# Tuning a nanobody against a Flavobacterium DUF6265 protein

One glutamate on a strand of the target, a DUF6265 domain-containing protein from Flavobacterium, meets two loops of the starting nanobody at once: CDR2 through a salt bridge and CDR3 through a backbone hydrogen bond. All structures and binding effects here are computed predictions, not laboratory measurements.

Target sequence: MKKTIMLFGVLALISCQNKSDKQFEKLEKMNWLIGQWENTTPEGYLTEIWTKTNDSTFSGQTYFIINKKDTVHNESIVLTQVNDDLIYRPTVKGQNNDEPVDFKLTSEAENNFAFENPKHDYPQKIVYKKVNEKSLVATISGKQQGKPSTESYPMQKK

Starting nanobody: QVQLQESGGGSVQAGGSLKLSCAASGRSLGAYAMGWFRQAPGQDREFVATIRIMGSTDYADSVKGRFTISRDNAKNTGYLQMNSLKPEDTAVYYCAAKRRLFGSIYDNADYWGQGTQVTVSS

Numbering runs sequentially along each chain, with no antibody scheme, making that glutamate E151. Every swap is in the binder, and each design is compared with its parent, the best design so far.

## 1. Positions 99 and 107

R to P at position 99 with D to V at position 107 is worth a look, because it leaves predicted binding about the same. In CDR3, R99 only grazes target V72 and Q95, while P99 makes a backbone hydrogen bond to Q95. V107 rests against target Q145 as the aspartate does and adds a backbone hydrogen bond, but binder F102 loses target P123. Neither original charge seems essential, and the parent stays.

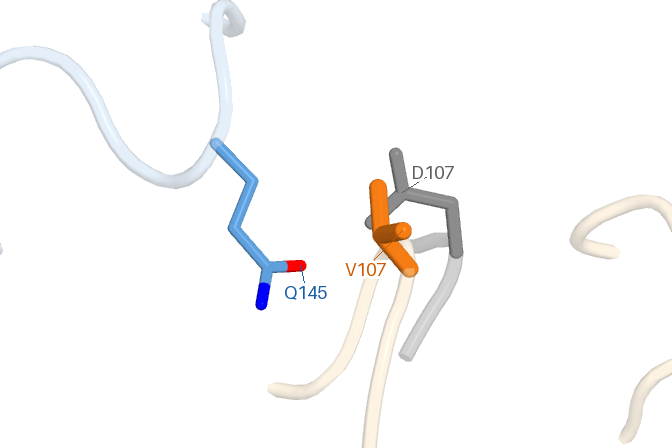
D to V at position 107 beside target Q145, with the old side chain gray, the new one orange and target residues blue. Here and below, any dashes link polar atoms that lie close in one sampled model; the text goes by what most predictions agree on, which may be fewer bonds.

## 2. Positions 51 and 101

With I to M at position 51 and L to R at position 101 in place, modelled binding is much the same. Either residue at 51, in CDR2, hardly reaches target E43. In CDR3, R101 keeps leucine's contact with target H73 and adds P90, V92, a salt bridge to E75 and a backbone hydrogen bond to Q95. The cost of desolvating and ordering arginine may cancel those gains. Neither swap is kept.

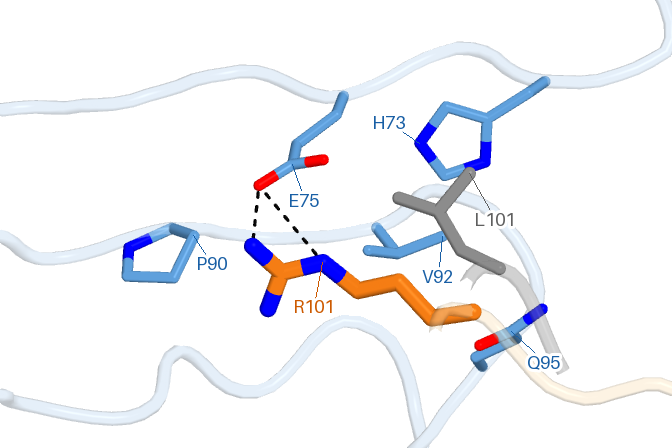
L to R at position 101, with target H73, E75, P90, V92 and Q95.

## 3. Positions 54 and 100

Flagging M to I at position 54 with R to G at position 100: predicted to be looser than the parent. M54 in CDR2 lies on a hydrophobic patch of target L46, F64 and Y153; the shorter, branched isoleucine trades L46 for E151. Glycine removes the CDR3 salt bridge to target D121.

Binder G103 and S104 also lose their backbone hydrogen bonds to the target, although S56 gains a bond to target E151. Either swap could be responsible, and both are dropped.

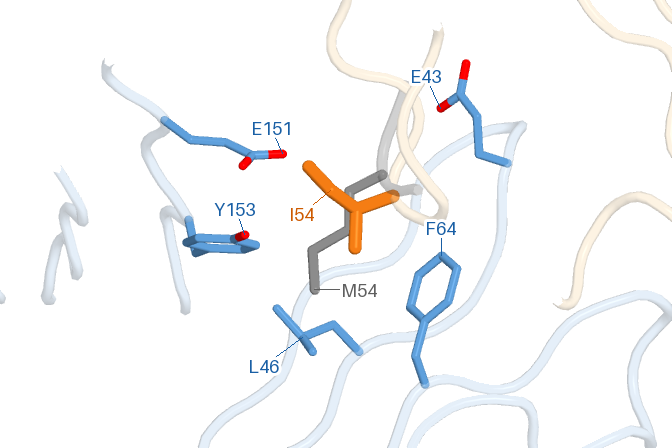
M to I at position 54, with target E43, L46, F64, E151 and Y153.

## 4. Positions 30 and 52

G to R at position 30 with R to K at position 52 deserves a look, because it impairs predicted binding. In CDR1, where glycine only brushes the target, R30 lies against I66 and hydrogen-bonds to N67. In CDR2, K52 retains the salt bridge to target E151 but loses arginine's hydrogen bond to S149.

Arginine's broad guanidinium group may serve two partners better than lysine's amine. However, the pose also shifts, so blame is hard to assign. The parent stays.

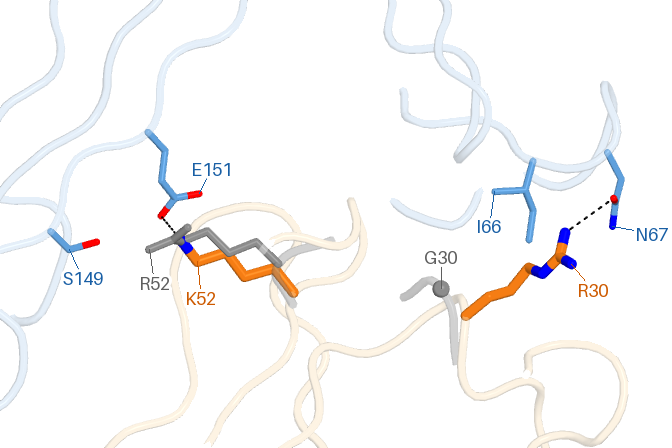
G to R at position 30 and R to K at position 52, with target I66, N67, S149 and E151.

## 5. Position 52

With R to Y at position 52 alone, the nanobody is expected to bind worse. R52 engages target S149 and E151, whereas the tyrosine variant cannot be placed reliably. Losing the positive charge opposite E151 is a plausible cause, and arginine stays.

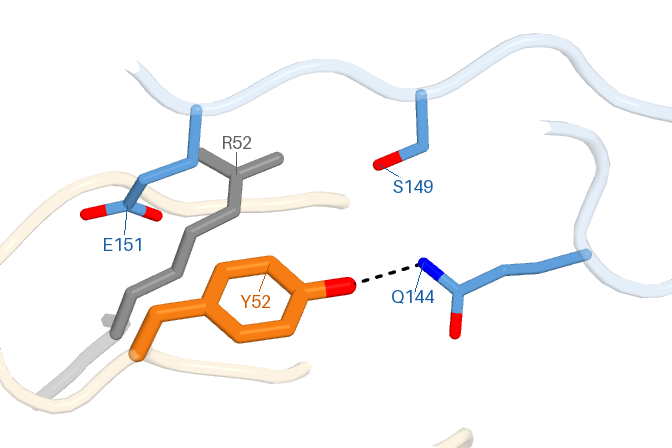
R to Y at position 52, with target Q144, S149 and E151.

## 6. Position 106

Flagging Y to N at position 106: probably indistinguishable from the parent in predicted binding. The CDR3 tyrosine lies against target Q144 and K147, while asparagine touches Q145 instead. Elsewhere, gains such as binder L101 reaching target F64 may offset losses such as the bond from binder R52 to target S149. The swap is not kept.

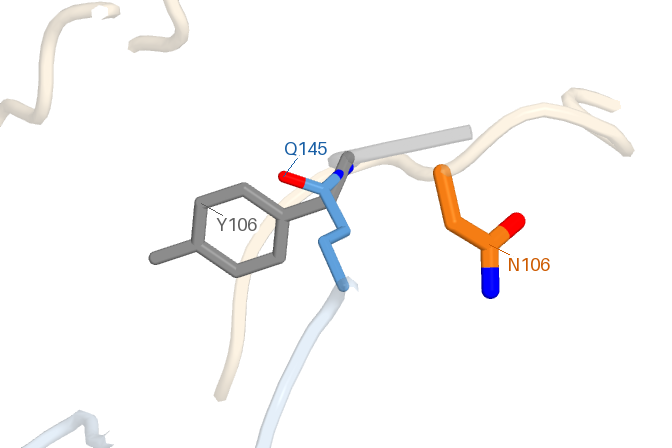
Y to N at position 106 near target Q145, with the old binder laid onto the new pose.

## 7. Position 101

L to F at position 101 merits attention, because it improves predicted binding. Leucine contacts target H73, while phenylalanine spans both H73 and F64. The larger, flat ring probably fits these two aromatic side chains better, extending the patch that CDR2 already covers. This single swap carries forward into the new parent.

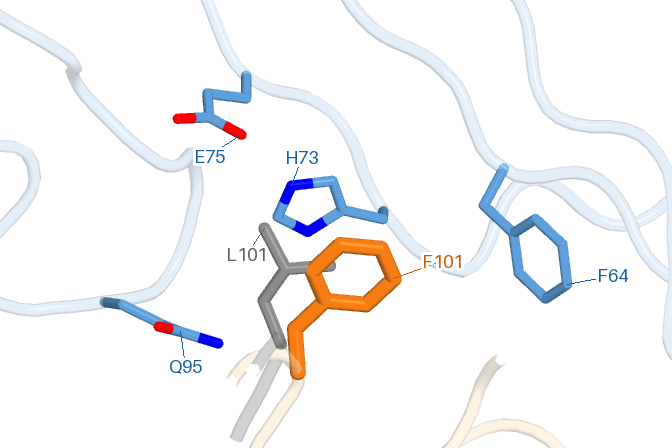
L to F at position 101, with target F64, H73, E75 and Q95.

## 8. Positions 52 and 106

With R to W at position 52 and Y to W at position 106 in place, modelled binding is far worse. In the parent, R52 holds target S149 and E151, and Y106 meets Q144 and K147. Neither tryptophan has a trustworthy placement, so there are no new contacts to interpret. Design 5 makes the lost arginine a suspect, though bulk at 106 may contribute. Both swaps are discarded.

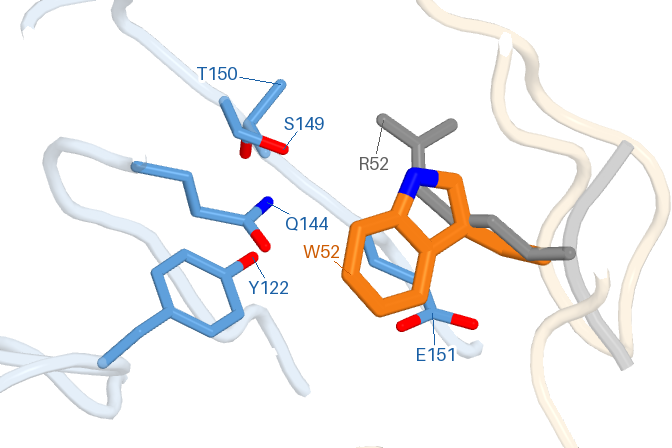
R to W at position 52, with target Y122, Q144, S149, T150 and E151.

## 9. Position 107

Flagging D to S at position 107: predicted to be about level with the parent. Here D107 leans on target Q145 and makes a backbone hydrogen bond to it. Serine keeps that bond and replaces the packing with another hydrogen bond. The negative charge appears dispensable beside this neutral glutamine, but the parent stays.

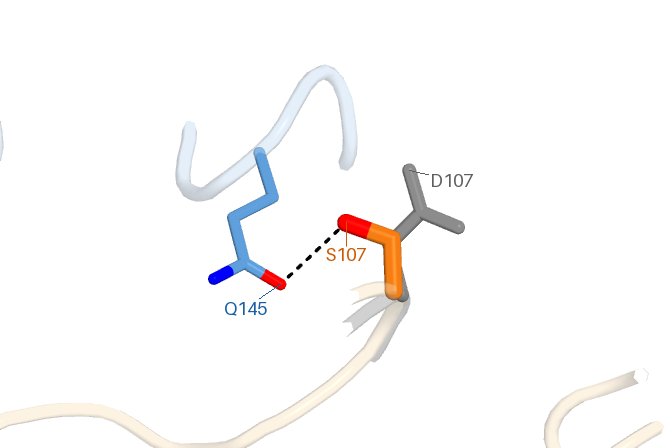
D to S at position 107, with target Q145.

## 10. Positions 31 and 108

A to V at position 31 with N to Y at position 108 is worth noting, because it hardly moves computed binding. In CDR1, valine touches target V72 just as alanine does. In CDR3, Y108 turns a glancing approach to target Q145 into packing and a backbone hydrogen bond. The added contact brings no evident benefit, and neither swap is kept.

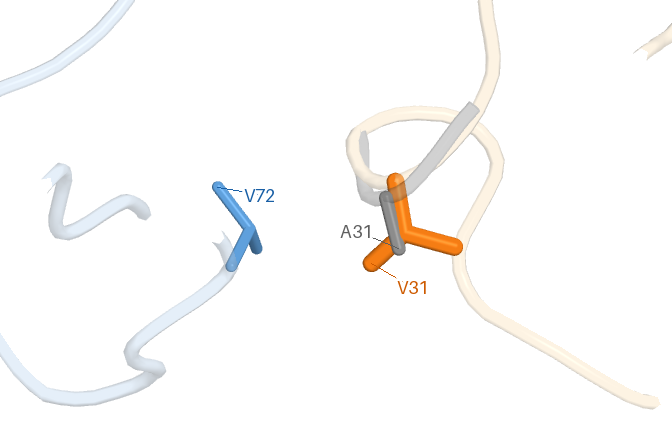
A to V at position 31, with target V72.

## 11. Position 106

With Y to R at position 106 in place, the nanobody is expected to bind about the same. Arginine still lies along target K147 but gives up Q144 and brings like charges together. Binder D58 also loses its salt bridge to K147. These contacts look unfavorable and do not explain the tolerance. Tyrosine stays.

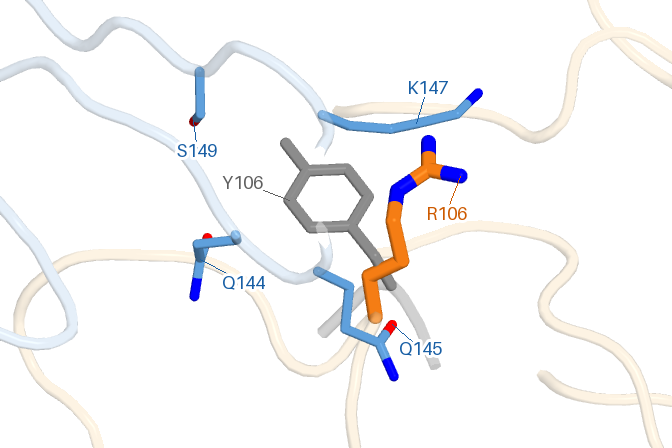
Y to R at position 106, with target Q144, Q145, K147 and S149.

## 12. Positions 101 and 107

Flagging F to L at position 101 with D to H at position 107: modelled as looser than the parent. Leucine here touches target L46 and T62 as well as phenylalanine's partners, F64 and H73. H107 still packs against and hydrogen-bonds to target Q145, though the backbone bond goes.

The longer contact list does not account for the decline. Design 7 suggests that losing the ring matters, but histidine's share is unknown. The parent keeps F101 and D107.

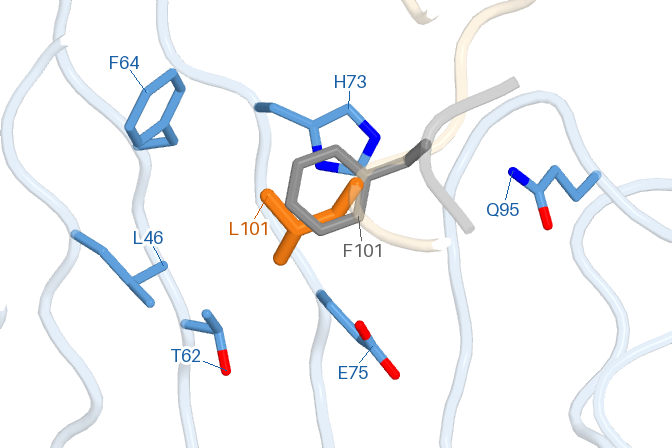
F to L at position 101, with target L46, T62, F64, H73, E75 and Q95.

## 13. Position 106

Y to F at position 106 is worth a look, because predicted binding stays about level. Phenylalanine rests on target Q144 and K147 just as tyrosine does, suggesting that the hydroxyl adds little. The parent is unchanged.

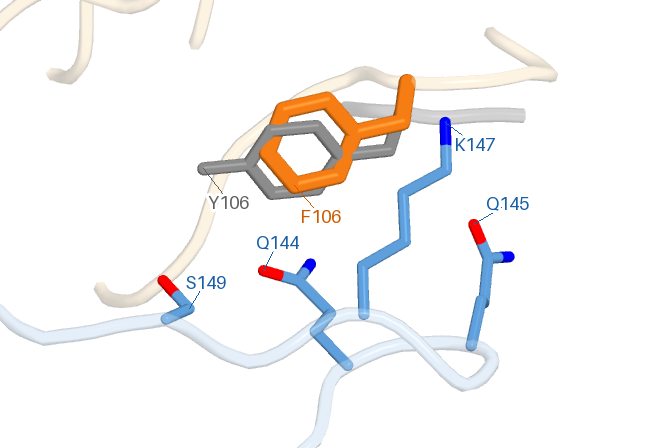
Y to F at position 106, with target Q144, Q145, K147 and S149.

## 14. Positions 103 and 107

With G to W at position 103 and D to G at position 107 in place, the nanobody is predicted to bind better. G103 offers a backbone hydrogen bond to target E151; tryptophan instead lays its broad ring against D121, Y122 and Q144. G107 lets go of target Q145 and finds no lasting partner.

New hydrogen bonds link binder S56 to target E151, binder R100 to the backbone of target Y122, and the binder's F101 backbone to target Q95. Tryptophan may fill unused space while glycine lets CDR3 adjust, but neither is tested alone. Both carry forward.

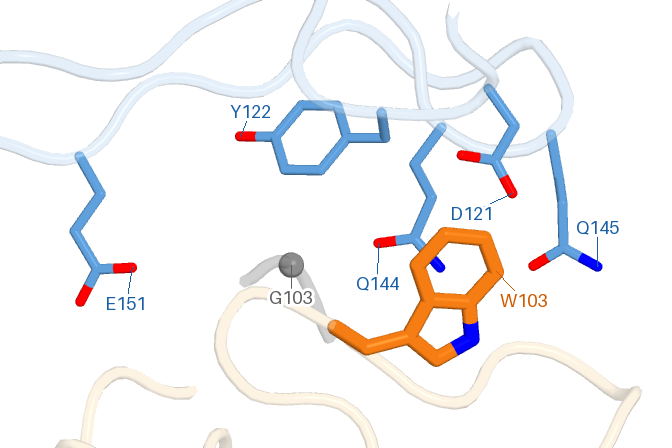
G to W at position 103, with target D121, Y122, Q144, Q145 and E151.

## 15. Position 106

Flagging Y to N at position 106 on this new parent: expected to bind more loosely. Asparagine only skims target Q144, Q145 and K147, losing tyrosine's packing. Binder W103 also leaves target D121 and Y122 and picks up Q145.

The same swap is neutral in design 6, where position 103 is glycine. A reasonable inference is that Y106 helps seat W103, so it matters more once that ring is present. The swap is dropped.

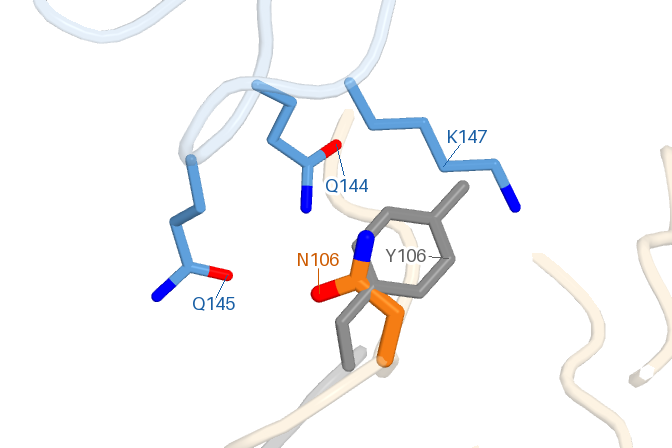
Y to N at position 106, with target Q144, Q145 and K147.

## The resulting nanobody

Design 14 is the best overall, carrying L to F at position 101, G to W at position 103 and D to G at position 107. Its predicted binding is far better than that of the starting nanobody, and its interface is modelled with confidence.

Final sequence: QVQLQESGGGSVQAGGSLKLSCAASGRSLGAYAMGWFRQAPGQDREFVATIRIMGSTDYADSVKGRFTISRDNAKNTGYLQMNSLKPEDTAVYYCAAKRRFFWSIYGNADYWGQGTQVTVSS

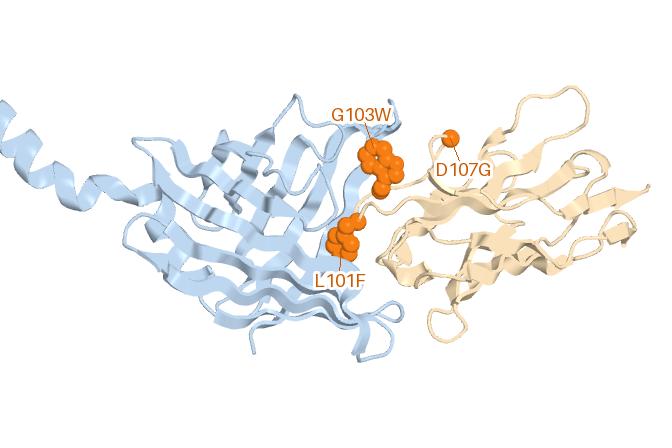
The whole final complex, with the target pale blue, the binder pale orange and side chains that differ from the start as orange spheres.

## What this target wants

The predictions favor an aromatic CDR3: F101 against target F64 and H73, F102 against I140 and Y153, and W103, introduced together with G107, against D121, Y122 and Q144. Binder I53 and M54 add hydrophobic cover around target F64. The roles of I53 and F102 rest on contacts alone.

They also favor arginines facing the target's acids: R52 at E151 and, less certainly, R100 at D121. Avoid aromatic replacements at 52, and be wary of lysine there or of changing M54 and R100 together.

Binder position 106 tolerates several side chains while 103 is glycine, but with W103 present the predictions prefer tyrosine to asparagine. Extra contacts with target Q145 bring no clear predicted gain.